# Fitting a nanobody to Rpo4

How does a binder cover oily side chains while accommodating the charges beside them? That is the problem posed by this largely helical site on Rpo4, a subunit of archaeal DNA-directed RNA polymerase. Every structure and binding effect described here is a computational prediction, not a measurement.

Target: MIGKEILEEKIIPQAEVREILEEILKNEEEPVYEQKVTLDFLRKFVKISREDAEKAIKELLNLSEKIKPKIAVKLVDLLPSDEDEVRAVFAKERFTLTNDEVGEILKVLDKYRPK

Starting nanobody: QVQLVESGGGLVQAGDSLRLSCAASGRTDSINIMAWFRQAPGKEREFVAAIRTLLGSTYYADSVRGRFTISKDNAKNTVNLRMNSLKSEDTAIYYCAAIDLSGIYLSGYIGGYIYWGQGTQVTVSS

Numbering is sequential along each chain. Each mutant is made from, and compared with, the incumbent: the best design so far.

## T to E at position 58, I to S at position 110

The binder's T58 (CDR2) grazes target F45. Its I110 (CDR3) rests on target V17, I20 and L21, with a backbone hydrogen bond to Q35. What do these substitutions do to affinity?

Prediction: Nothing meaningful; the incumbent stays. E58 has no stable contact and S110 almost none, but new framework contacts with target Y33 may compensate.

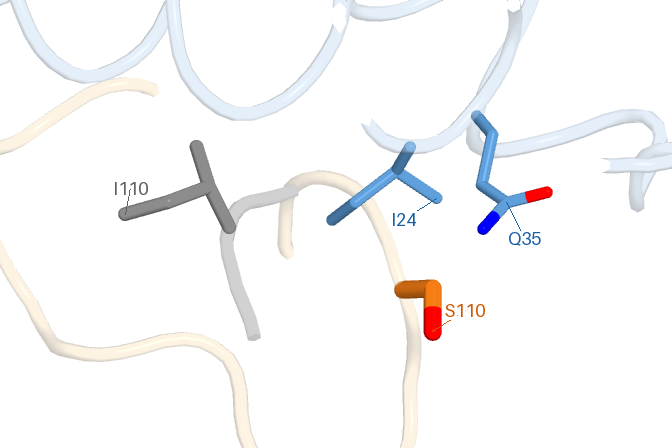
I to S at position 110 near target I24 and Q35, old binder overlaid on the new pose, with the old side chain gray, the new orange and the target blue. These views use one predicted model apiece and draw its polar contacts as dashes; the text follows the consensus of the predictions, so the two can differ.

## N to A at position 32, L to H at position 101

The binder's N32 (CDR1) skims target Q14, while its L101 (CDR3) lies against Q14 and L42. Any binding benefit here?

Prediction: None. The pair is a liability. A32 makes no lasting contact, H101 meets target D77 instead, and binder I33 leaves target F41. Lost hydrophobic packing may explain it, though neither substitution is isolated.

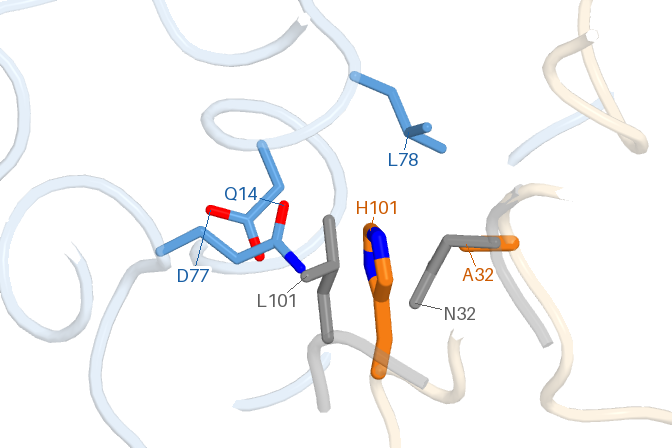
Substitutions at 32 and 101 near target Q14, D77 and L78, old binder overlaid on the new pose.

## D to E at position 29

The binder's D29 (CDR1) forms a salt bridge with target K92. What's the likely effect of lengthening it?

Prediction: Likely no real change. E29 only brushes K92, suggesting the bridge contributes little.

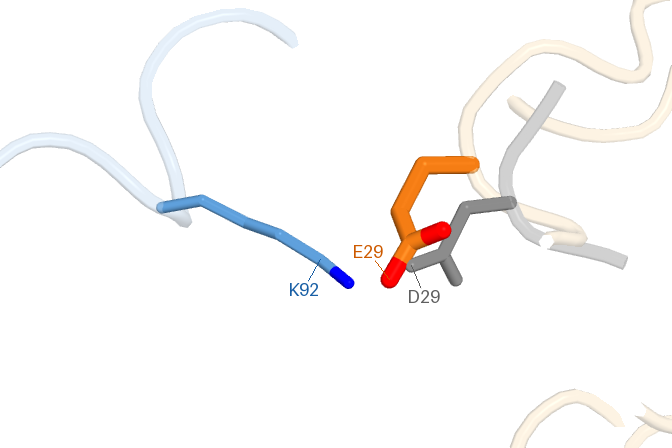
D to E at position 29, with target K92.

## R to K at position 52, I to G at position 104

The binder's R52 (CDR2) contacts target F45 and L78 and hydrogen-bonds to Q14 and the D77 backbone. Its I104 (CDR3) touches target I12. Would this pair be considered affinity-maturing?

Prediction: No, it erodes affinity. K52 retains only F45, and G104 scarcely reaches the target. Both shed packing, so either could be responsible.

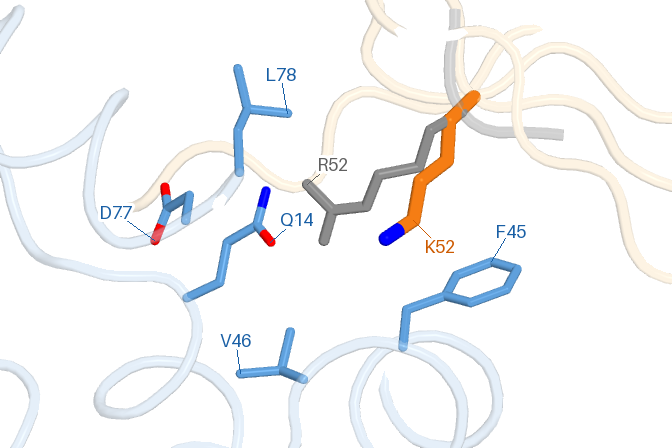
R to K at position 52, with target Q14, F45, V46, D77 and L78.

## R to Q at position 52

The binder's R52 again starts with its hydrogen bonds and its packing on target F45 and L78. What does glutamine do to affinity?

Prediction: Raises it, making this mutant the incumbent. Q52 keeps both packing partners, although the hydrogen bonds and the binder's D29 salt bridge disappear. A smaller, neutral side chain plausibly suits this oily spot.

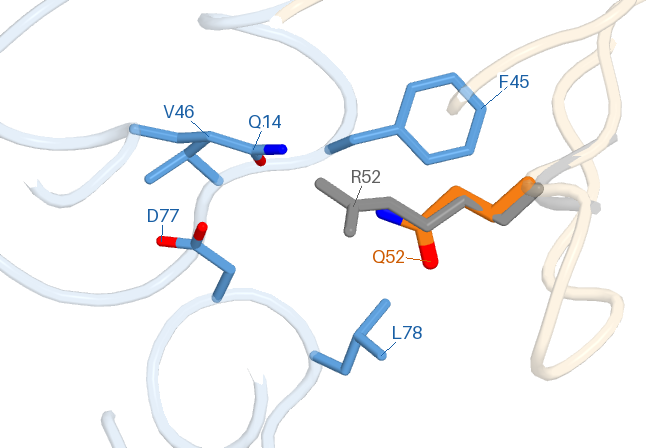
R to Q at position 52, with target Q14, F45, V46, D77 and L78.

## I to L at position 99

The binder's I99 (CDR3) sits against target F41. Any binding benefit from its isomer?

Prediction: No benefit, no harm. L99 covers the same ring, which apparently accepts either shape.

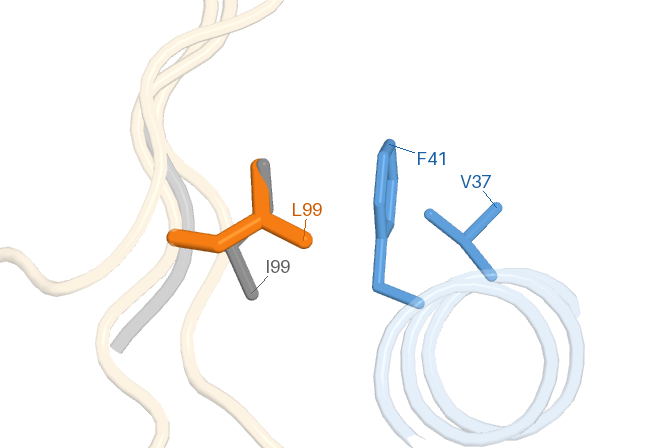
I to L at position 99, with target V37 and F41.

## A to R at position 50, Y to Q at position 105

The binder's A50 (CDR2) nestles against target F41 and F45; its Y105 (CDR3) grazes target K10. What's the likely effect?

Prediction: Likely a large loss in binding. R50 still touches both rings, but binder I33 and A35 each lose one, and Q105 has no stable partner. Crowding by arginine is a plausible cause, though it is not tested alone.

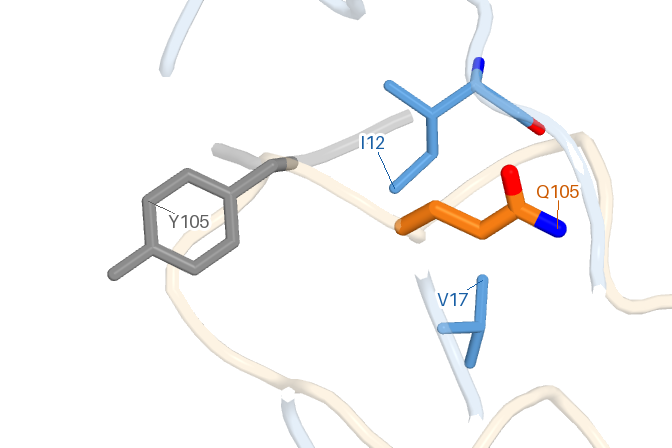
Y to Q at position 105, with target I12 and V17.

## Q to Y at position 52

The binder's Q52 lies on target F45 and L78. Would tyrosine be an affinity-maturing change?

Prediction: No, affinity falls sharply. Y52 keeps both contacts and hydrogen-bonds to target Q14, yet binder A35, F47 and A50 lose packing. The rigid ring probably pushes its neighbors out of place.

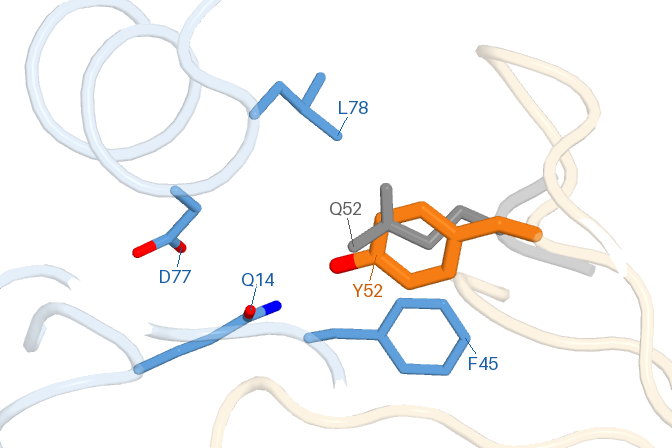
Q to Y at position 52, with target Q14, F45, D77 and L78.

## D to Y at position 29, S to Y at position 57

The binder's D29 now just skims target K92, and its S57 (CDR2) touches target F45. What do two tyrosines do to affinity?

Prediction: It holds steady. Y29 remains marginal, while Y57 trades F45 for packing and a hydrogen bond with target E85, perhaps an even exchange.

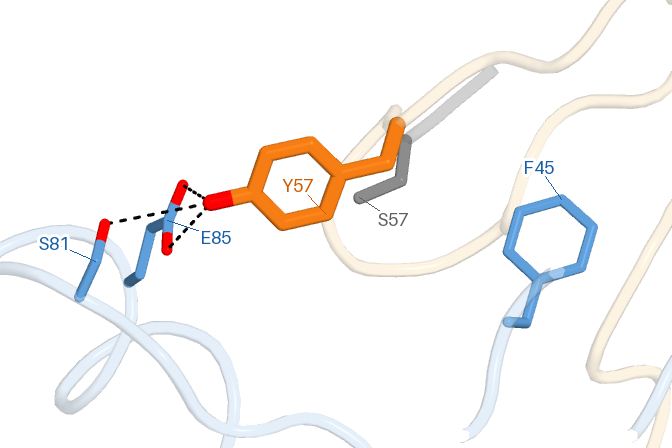
S to Y at position 57, with target F45, S81 and E85.

## L to A at position 55

The binder's L55 (CDR2) fits against target L78, P80 and E85. Any binding benefit from trimming it?

Prediction: None. It's a severe liability. A55 loses these contacts, and binder L54 leaves target V89. Leucine's nonpolar bulk seems to anchor the loop.

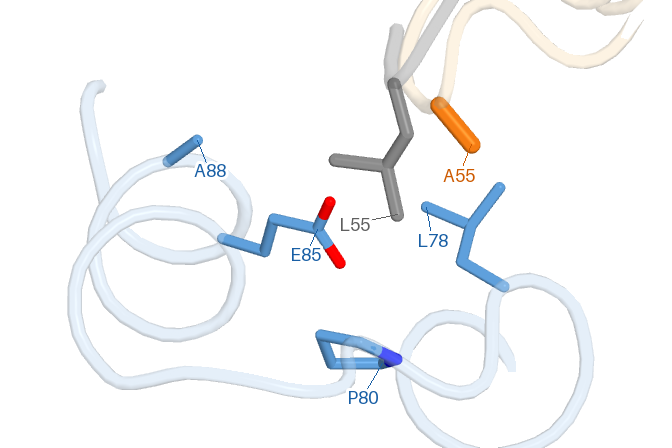
L to A at position 55, with target L78, P80, E85 and A88.

## I to R at position 110

In the incumbent, binder I110 touches target I20 and I24, its backbone bonding to Q35. What's the likely effect of arginine?

Prediction: Likely no real change. R110 holds no steady contact, and the contacts don't explain why that costs so little.

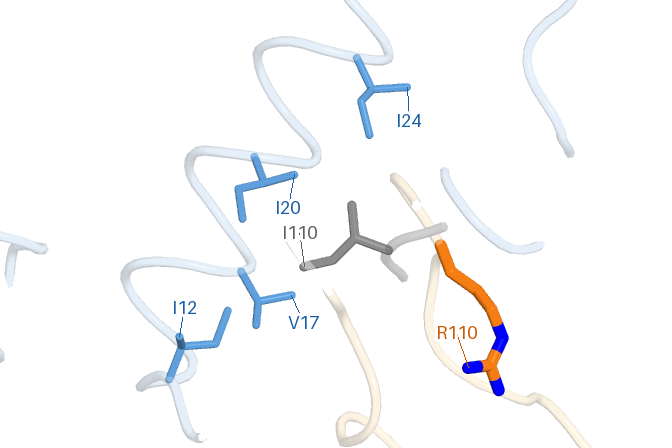
I to R at position 110, with target I12, V17, I20 and I24.

## I to N at position 114

The binder's I114 (CDR3) leans on target E34 and V37. Would asparagine mature affinity?

Prediction: No, it erodes it. N114 disengages and the pose shifts, pulling binder A35 and F37 off target F41. Isoleucine's hydrophobic contact may help hold the orientation.

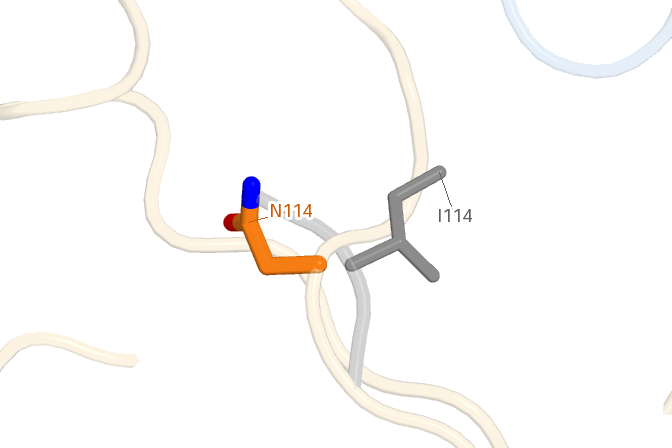
I to N at position 114, old binder overlaid on the new pose, with no target residue close enough to draw.

## S to R at position 57, Y to V at position 59

In CDR2, binder S57 touches target F45, and binder Y59 covers target K44 and F45. What does this pair do to affinity?

Prediction: Raises it, and both substitutions enter the incumbent. R57 forms a salt bridge with target E85 and hydrogen-bonds to the L78 and L79 backbone; V59 keeps tyrosine's partners. Arginine's reach and charge suit those oxygens, but the credit cannot be divided.

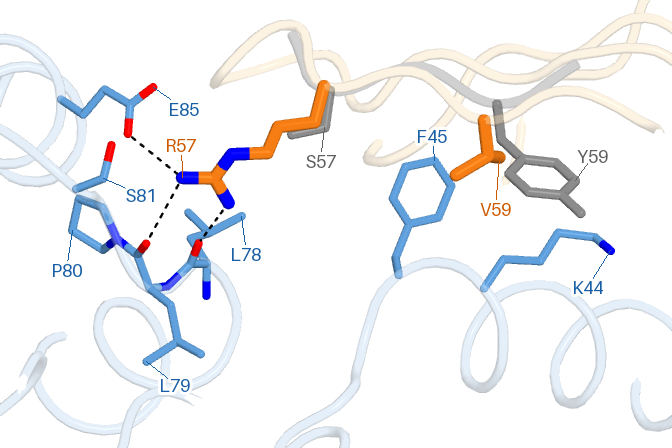
Substitutions at 57 and 59, with target K44, F45, L78, L79, P80, S81 and E85.

## Y to L at position 105, Y to N at position 113

In CDR3, binder Y105 grazes target K10, and binder Y113 has no stable contact. Any binding benefit from replacing them?

Prediction: Yes, a benefit, and both carry forward. L105 settles on target I12 and V17, and N113 hydrogen-bonds to target T38. Binder D100 gains a salt bridge to target K10 while binder I110 loses contacts, suggesting the loop resettles into a better fit.

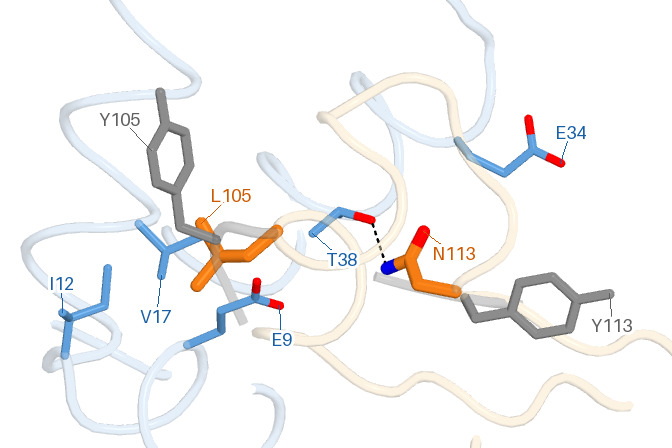
Substitutions at 105 and 113, with target E9, I12, V17, E34 and T38.

## I to N at position 33, Y to H at position 109

The binder's I33 (CDR1) contacts target F41 and F45. Its Y109 (CDR3) now covers target I20, L21 and I24, with a backbone hydrogen bond to Q35. What's the likely effect?

Prediction: Likely a loss in binding. N33 stays on the rings, but H109 disengages and the binder's D100 bridge breaks. Both substitutions add polarity at oily patches, so either may contribute.

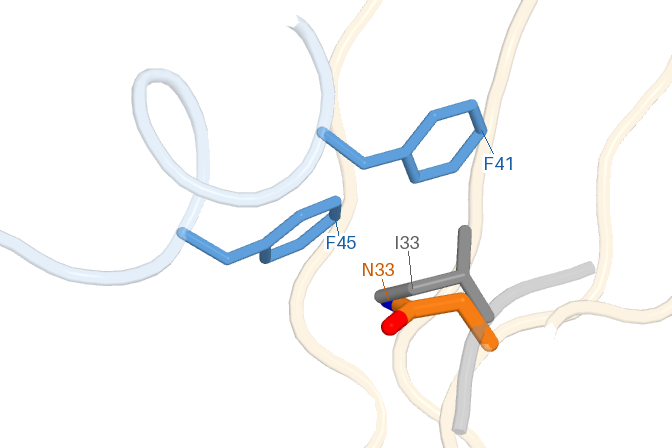
I to N at position 33, with target F41 and F45.

## R to A at position 57, N to Q at position 113

Binder R57 holds target E85 and the L78 and L79 backbone; binder N113 bonds to target T38. Would this pair mature affinity?

Prediction: No, it erodes affinity. A57 merely brushes target F45, Q113 loses T38, and the pose shifts. Removing both polar anchors probably loosens the fit.

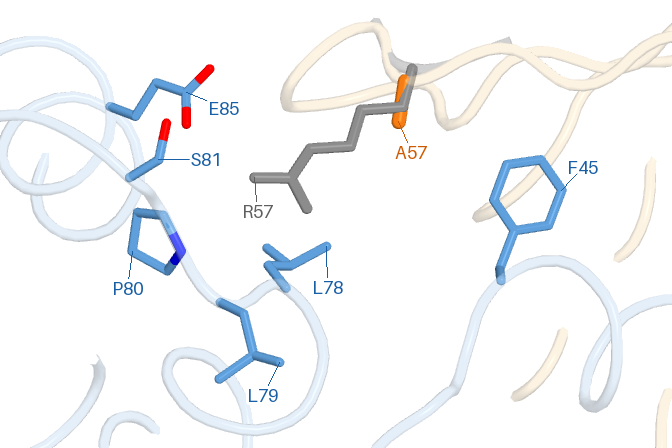
R to A at position 57, with target F45, L78, L79, P80, S81 and E85.

## What Rpo4 asks of a binder

The overall best design carries Q52, R57, V59, L105 and N113. It is predicted to bind far better than the start, with a confidently modelled interface.

Final nanobody: QVQLVESGGGLVQAGDSLRLSCAASGRTDSINIMAWFRQAPGKEREFVAAIQTLLGRTVYADSVRGRFTISKDNAKNTVNLRMNSLKSEDTAIYYCAAIDLSGILLSGYIGGNIYWGQGTQVTVSS

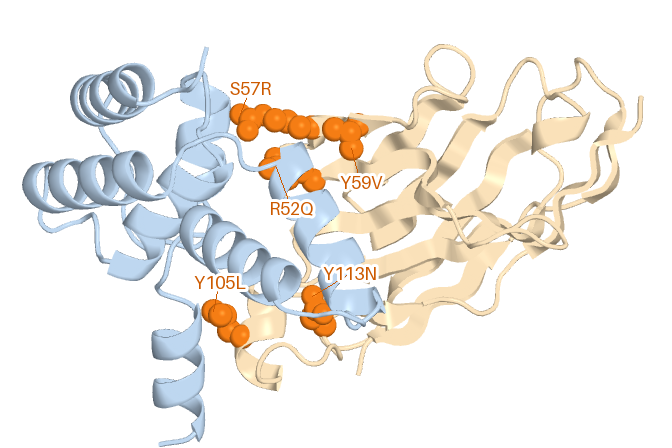
The final complex, target pale blue and binder pale orange, with substituted side chains as orange spheres.

The predictions favor close nonpolar packing around target F41 and F45, supplied by binder I33, A35, F37, F47, A50, V59 and I99, with a compact, neutral Q52 alongside. They favor leucine at binder position 55 and isoleucine at 114, the two hydrophobic anchors supported by single substitutions.

On evidence from paired substitutions, they also favor hydrophobic L101, L105 and Y109 in the binder, arginine at 57 for target E85, and asparagine at 113 for target T38. Binder positions 29 and 110 appear tolerant. The changes to avoid are trimming the anchors, making them polar, and adding bulk beside the target's phenylalanines, even when it brings a new hydrogen bond.